# Nanobody design against the ribonuclease VapC

The starting design is a 125-residue nanobody (VHH) that sits against a largely helical face of ribonuclease VapC from a Chloroflexia bacterium, mostly through CDR3. All structures and binding effects here come from assessing computer-built interfaces, and none are measured.

Target: MIFLDANVFLRALTRSSDPNTERMRRIADNLFRRVGRGDIDVTTSDAVIAEVAFILTAKSHYHLAVDDAAERLAALLRLQGVRLRPKHVILRALDLWAERPKLEFVDALTASYAQQAGIELATFDTDFDELPGITRWQPEEGDPNGRRF

Starting design: QVQLVESGGGVVQTGDSLMLSCTVSGHTDSDAGFGWFRQTPRKQREFVAAINEALGITIYGNSVKGRFTVSRDNAKNMVYLRMNSLKPEDTAVYFCAVKEWLLGSLLRADEYDYWGQGTQVTVSS

Structure prediction before any mutation:
């Protein structure tokens, strides 16, 4: 079992004109071929996945379209030797993000967790109001026994 | 050293079906992705469909979704594009391509490694 950091994902998922970066891409690509064949098991964290999603789409970095970035990440995460818990929540977050590219990936991931658990989301962000299956948590105000003026 | 040869193009009428074939020769990885693209003289190459069976992925361009089906026969080294409900707008040269880069985009023509020479499809109104 090998833990992968963000730069291994980024090398496997992108191209570069720099020869040393392209050498690293070929190494990472061969690693993920072995992962897909079941020869090597790998894991990572959702924090690393969120970092990769940000770097792939950031204007100052790779500036990929959201649907392009989501497709690449989903293909990687579906590989047999990728061991994540919860893998299906992250894949669903990628689908949601691709459908609503104005969301940040972390918001899509947050929504996917809340939907999966069937729990209310406490947030000041109105972007979640457009998402299906999300119930905003509201604090109770006033007297809980119903007394009013 | 991978070579791709498209076949099955021709002239058909609006509403007809046609099946394109791509013969793949040379050594390819079992986890290679395959794509179909099309081009008219005045436009850039347009993504049509792609398949990577090792990744469990089949993708269609919005203009062909629901009408076209991509498939692969590994035993025969063939990739197919079945085109149903053809329209005059589907008239183009159709290209088959292979992507040996496992995790690159199946949608981007510039990420495919080898290309066929193309086959003409013409849909009469």
């Amino acid at each position: 079992m090998i833990f992968l950091d963000a730069n291994v994902f980024l090398r496997a998922l992108t191209r570069s004109s720099d020869p040393n970066t392209e050498r690293m891409r070929r190494i990472a690509d061969n690693l993920f071929r072995r992962v897909g064949r079941g020869d090597i098991d790998v894991t990572t964290s959702d924090a690393v996945i969120a970092e990769v999603a940000f770097i792939l789409t950031a204007k100052s970095h790779y500036h990929l379209a959201v649907d392009d970035a989501a497709e690449r990440l989903a293909a990687l995460l579906r590989l047999q030797g990728v061991r994540l818990r919860p893998k299906h929540v992250i894949l669903r977050a990628l689908d949601l993000w691709a459908e609503r590219p104005k969301l940040e990936f972390v918001d899509a991931l947050t929504a996917s967790y809340a939907q999966q658990a069937g729990i209310e989301l406490a947030t000041f962000d109105t972007d979640f109001d457009e998402l299906p299956g999300i119930t905003r948590w509201q604090p109770e105000e006033g007297d809980p026994n119903g007394r009013r003026f | 050293q991978v070579q791709l040869v498209e076949s099955g193009g021709g002239v058909v009428q609006t509403g007809d079906s046609l099946m394109l074939s791509c013969t793949v020769s040379g050594h390819t990885d079992s986890d290679a992705g395959f794509g179909w693209f099309r081009q008219t003289p005045r436009k850039q190459r347009e993504f049509v469909a792609a398949i990577n069976e090792a990744l469990g992925i089949t993708i269609y361009g919005n203009s062909v979704k629901g009408r076209f089906t991509v498939s692969r026969d590994n035993a025969k080294n063939m990739v197919y594009l079945r085109m149903n409900s053809l329209k005059p707008e589907d008239t183009a040269v159709y290209f088959c391509a292979v992507k040996e880069w496992l995790l690159g985009s199946l949608l981007r023509a510039d990420e495919y490694d080898y290309w066929g020479q193309g086959t003409q499809v013409t849909v009469s109104s």

Numbering is sequential along each chain, with no antibody scheme. Binder W101, L102 and L103 cover a patch that includes target A12, L13, F32 and L76, while CDR2 rests on target E71, A75 and L79. Around them, binder D29 and D31 pair with target R33, binder E111 with target R72, and binder D113 with target R15. All edits are to the binder, and the starting design is the first running best.

## Trial 1: L102F, L106F

These CDR3 edits are predicted to be beneficial. F102 keeps the leucine's backbone hydrogen bond to target D29 and its packing on target F32 and R33, and the larger ring also reaches target L79. F106, like L106, only grazes target E71. The added nonpolar contact may explain the gain, though neither edit is tested alone. Both carry forward.

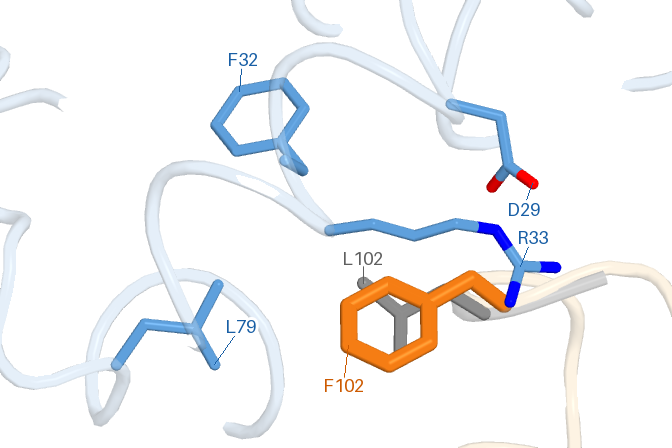
L102F beside target D29, F32, R33 and L79, with the old side chain gray, the new one orange and target residues blue. Only one of the repeated predictions is pictured each time, with dashes for its possible hydrogen bonds; the discussion ignores those that don't recur across predictions.

## Trial 2: L55P, F102L, D113E

Computed binding goes down sharply, and no reliable pose emerges. The edits replace the CDR2 leucine lying on target L79, remove the ring that also reaches L79, and lengthen the acid paired with target R15. Without a pose, the cause stays open. The running best is unchanged.

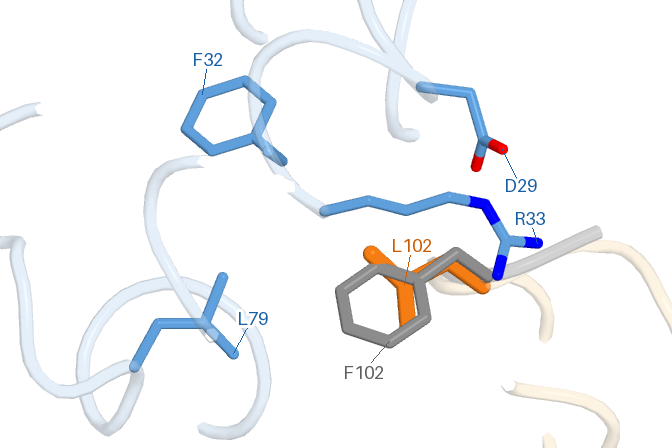
F102L with target D29, F32, R33 and L79.

## Trial 3: D31Y, E100W, L103W

This set is predicted to be strongly deleterious and is dropped. In the running best, D31 of CDR1 forms a salt bridge with target R33, the E100 backbone hydrogen-bonds to that arginine, and L103 nestles against target A12, F32 and L76. The variant cannot be placed with confidence, so lost negative charge and crowding by tryptophan are only possible explanations.

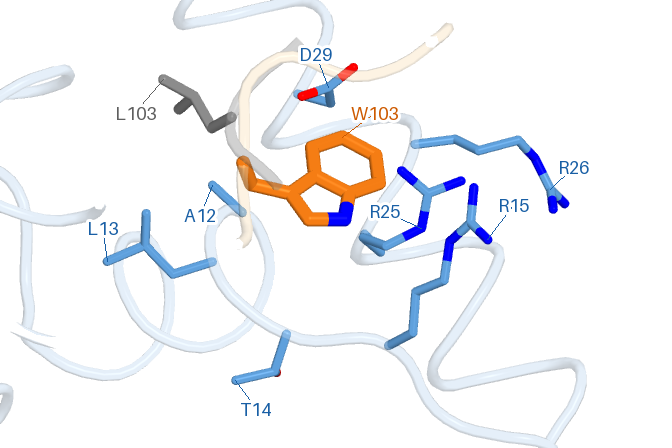
L103W laid onto the earlier design's pose, near target A12, L13, R25 and D29.

## Trial 4: D31E, L55P, I57E

The predicted effect is neutral. E31 trades the salt bridge to target R33 for a backbone hydrogen bond. In CDR2, P55 gives up target L79, and E57 loses the isoleucine's faint touch on target A75. Meanwhile W101 gains contact with target D29 and L103 with target L13, which may offset those losses. The running best stays.

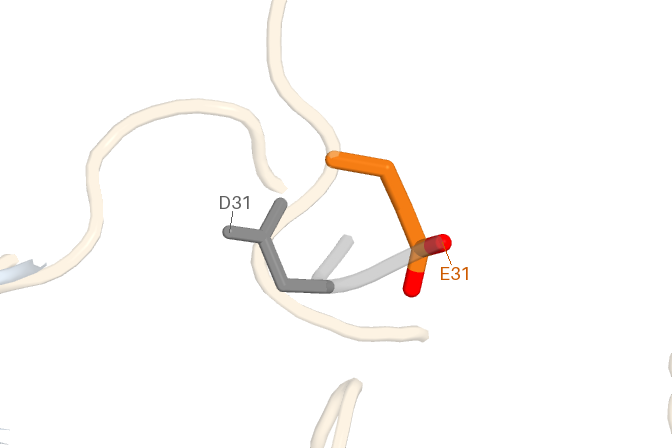
D31E, with the old binder laid onto the new pose and no target residue close enough to draw.

## Trial 5: D31Y, W101Q, L103W

Computed binding falls steeply, with no dependable pose. Glutamine replaces a tryptophan that hydrogen-bonds to the target A12 backbone and covers target L13, T14, R15 and R25. D31Y and L103W recur from trial 3, which casts suspicion on them without separating their effects. Nothing is kept.

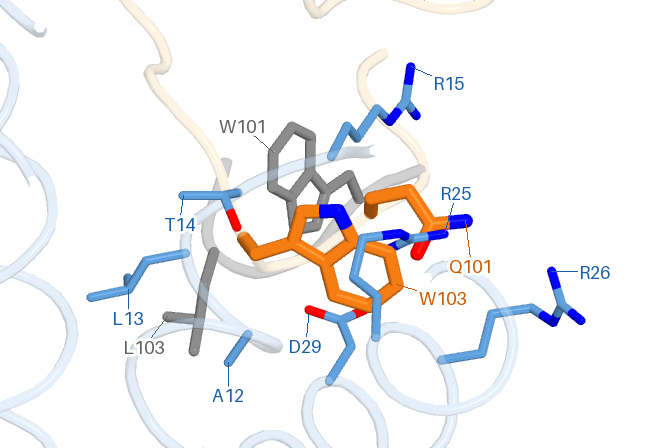
L103W and W101Q laid onto the earlier design's pose, near target A12, L13, R15 and R25.

## Trial 6: D29L, I57T, L107R

Computed binding goes up by a large margin. L107 in CDR3 has no lasting target contact, whereas R107 lies against target E71 and forms a salt bridge with it. Binder position 29 loses a marginal contact with target R33, and position 57 still just brushes target A75. Elsewhere, the D110 backbone gains a hydrogen bond to target R15, and L103 picks up target L13. The new charge pair is the likeliest contributor, and all three edits enter the running best.

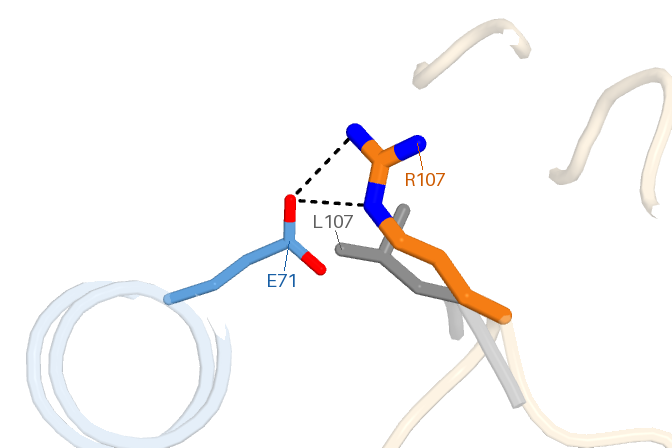
L107R beside target E71.

## Trial 7: K99N, F102L, R107L

The prediction is strongly deleterious, and the variant has no trustworthy pose. K99 has no persistent contact to lose, F102L removes the ring next to target L79, and R107L removes the charge facing target E71. The result fits a role for that salt bridge without proving it. The edits are discarded.

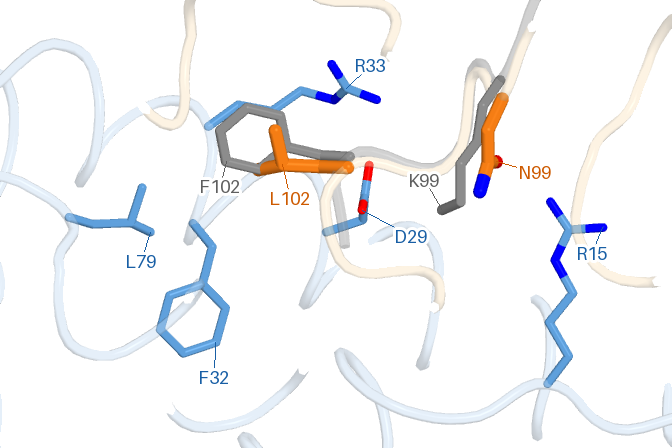
F102L and K99N with target R15, D29, F32, R33 and L79.

## Trial 8: T57L, W101M, F102L

Together these are predicted to be beneficial. M101 gives up the tryptophan's hydrogen bond to target A12 and its cover of target L13, T14 and R15, settling along the helix at target R25, R26 and D29. A flexible, nonpolar chain plausibly suits the aliphatic stems of those arginines.

L102 loses target L79 but keeps its other contacts, so the ring is not essential here. L57 remains marginal, while its neighbors L55 and I59 gain packing on target A75 and E71, respectively. Binder R108 moves away from the like charge of target R72, although K99 approaches target R25. The three edits carry forward.

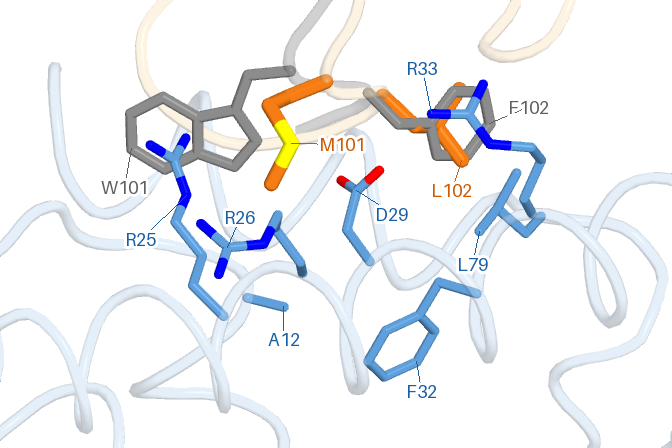
W101M and F102L with target R25, R26, D29, F32, R33 and L79.

## Trial 9: M101S, A109P, E111D

A large drop in computed binding follows, and no convincing pose is found. Serine is probably too short to reproduce the methionine's packing. E111D shortens an acid that now rests on target R15 and pairs with target R25, and proline constrains CDR3 at a position without stable contact. Any of these could matter, and none is kept.

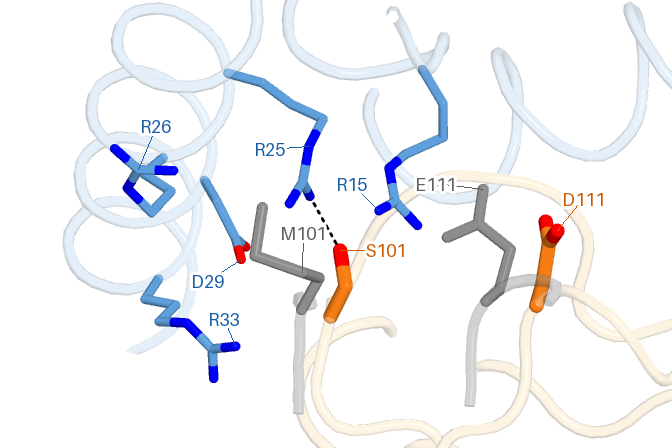
M101S and E111D with target R15, R25, R26, D29 and R33.

## Trial 10: L29Y, L57F, R108Y

These aromatic edits are predicted to be deleterious. Binder Y29 lies against target R33, which the leucine only skims, and F57 stays at the fringe of target A75. Y108 exchanges a slight contact with target R72 for a hydrogen bond to target D68. The contacts look favorable and do not explain the loss. The running best holds.

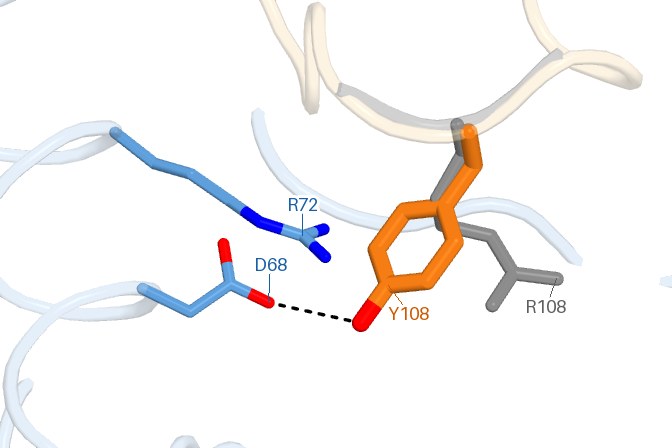
R108Y with target D68 and R72.

## Trial 11: L55P, L103I

Computed binding goes down heavily. P55 leaves target A75 and L79. I103 still meets target A12 and F32, but leans toward target R25 and D29, losing target L76 and its backbone hydrogen bond to R25. Binder D31 also loses a salt bridge to target R37.

Because L55P was part of a neutral set in trial 4, isoleucine's branching close to the backbone is a reasonable suspect, though the surrounding sequence has changed since then. Both edits are dropped.

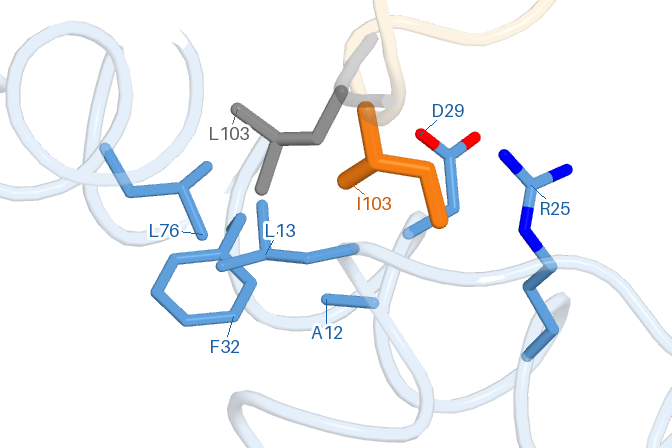
L103I among target A12, L13, R25, D29, F32 and L76.

## Trial 12: L103G, G104W, D110W

The combination is predicted to be highly deleterious. G103 only skirts the patch that leucine fills. W104 replaces a lightly touching glycine, spreading over target T14, R15 and R25 and hydrogen-bonding to the T14 backbone. W110 keeps the backbone hydrogen bond to target R15 but loses the aspartate's salt bridge, and binder E111 switches from target R25 to R72. The new contacts apparently cannot make up for the vacated patch and lost charge pairs. The running best remains.

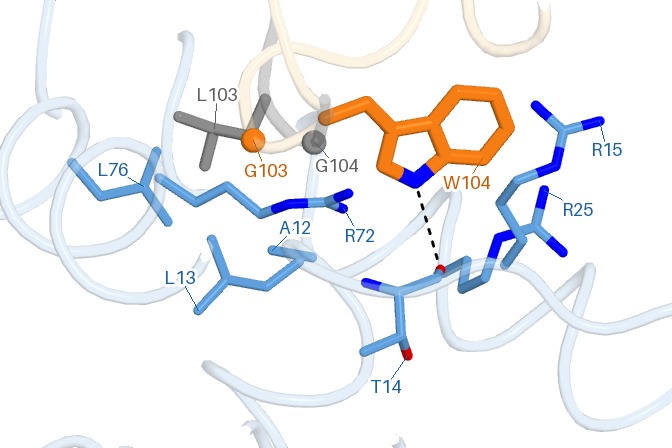
L103G and G104W with target A12, L13, T14, R15, R25 and L76.

## Trial 13: L29Q, D31F, D110W

Predicted binding is much weaker, with no well-defined pose. Binder position 29 is peripheral, but D31 pairs with target R33 and R37, and D110 with target R15. Removing both acids from such an arginine-rich face is a plausible cause. The edits are not retained.

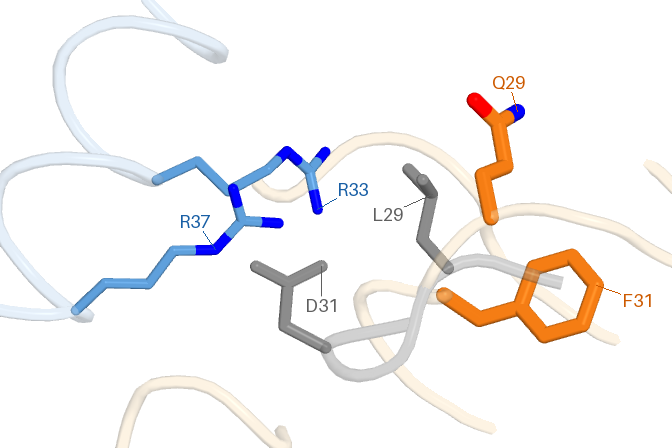
D31F and L29Q laid onto the earlier design's pose, beside target R33 and R37.

## Trial 14: G104D, S105G, R107K

Computed binding drops substantially. D104 gains salt bridges to target R15 and R25 and backbone hydrogen bonds to target A12 and R72. G105 is as marginal as the serine, and K107 keeps the pairing with target E71 while adding target D67.

These gains do not account for the result. The loop may need glycine's flexibility at 104, and more distant contacts suffer: binder D31 loses target R37, and L55 loses target A75. The running best is unchanged.

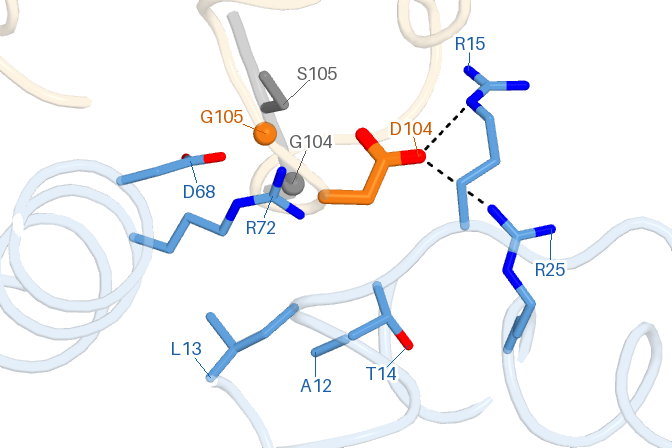
G104D and S105G with target A12, T14, R15, R25 and R72.

## Trial 15: E100L, L102E, R107K

These edits are predicted to be severely deleterious, and the binder's placement is uncertain. E100L removes an acid near target R33, while R107K preserves a positive charge. L102E puts a carboxylate where leucine lies on target F32, close to the acidic target D29, which is probably a poor match. The set is dropped.

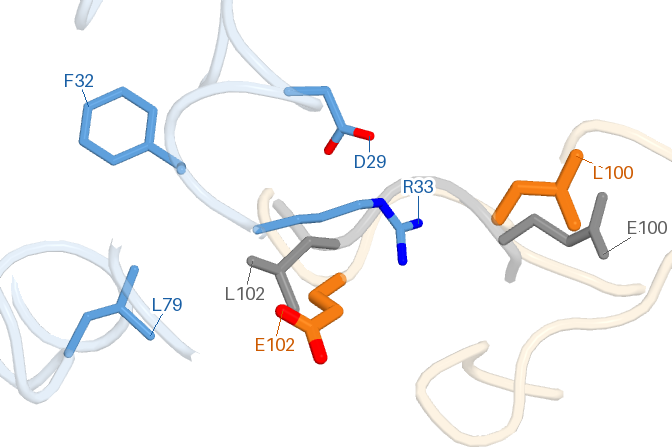
L102E and E100L with target D29, F32, R33 and L79.

## Trial 16: L29D, M101R, R107L

Computed binding goes far down, and the pose shifts. Binder D29 makes no sustained contact. R101 leaves the methionine's site and hydrogen-bonds to the backbone of target A12 and T14, bringing its charge close to target R15 and R25. L107 touches target E71 but cannot form the salt bridge. Repulsion and the lost charge pair probably both contribute, and the edits are discarded.

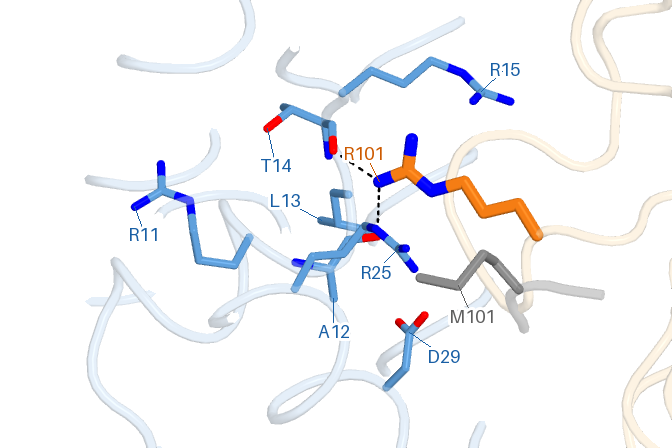
M101R with target A12, T14, R15, R25 and D29.

## Overall best design

The design from trial 8 is the overall best, with a confidently modelled interface and much better predicted binding than the start. It carries D29L, I57L, W101M, L106F and L107R, with position 102 back at leucine.

Final design: QVQLVESGGGVVQTGDSLMLSCTVSGHTLSDAGFGWFRQTPRKQREFVAAINEALGLTIYGNSVKGRFTVSRDNAKNMVYLRMNSLKPEDTAVYFCAVKEMLLGSFRRADEYDYWGQGTQVTVSS

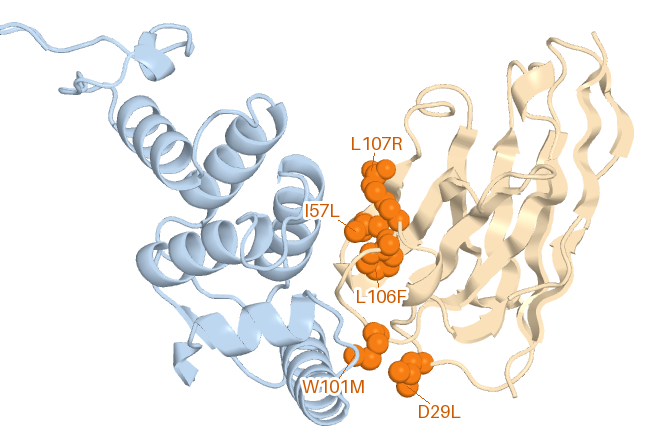
The final complex, with the target pale blue, the binder pale orange and side chains that differ from the start as orange spheres.

## What this target wants from a binder

Every trial combines edits, so single-position preferences are inferences. The predictions favor a nonpolar CDR3 center: methionine at 101 along target R25 and R26, leucine or phenylalanine at 102 on target F32 and R33, and leucine at 103 against target A12, F32 and L76. The backbone of 102 and 103 also hydrogen-bonds to target D29. In CDR2, L55 and I59 add supporting contacts.

Around that center, the predictions favor complementary charges: binder D31 for target R33 and R37, D110 for target R15, E111 for target R25, and R107 for target E71.

They disfavor sets that reshape L103, replace G104, put a charge at 102, make 101 polar or positive, or swap the acids at 31 and 110 for aromatics. Extra contacts do not ensure better computed binding, especially when established packing and charge pairs are lost along the way.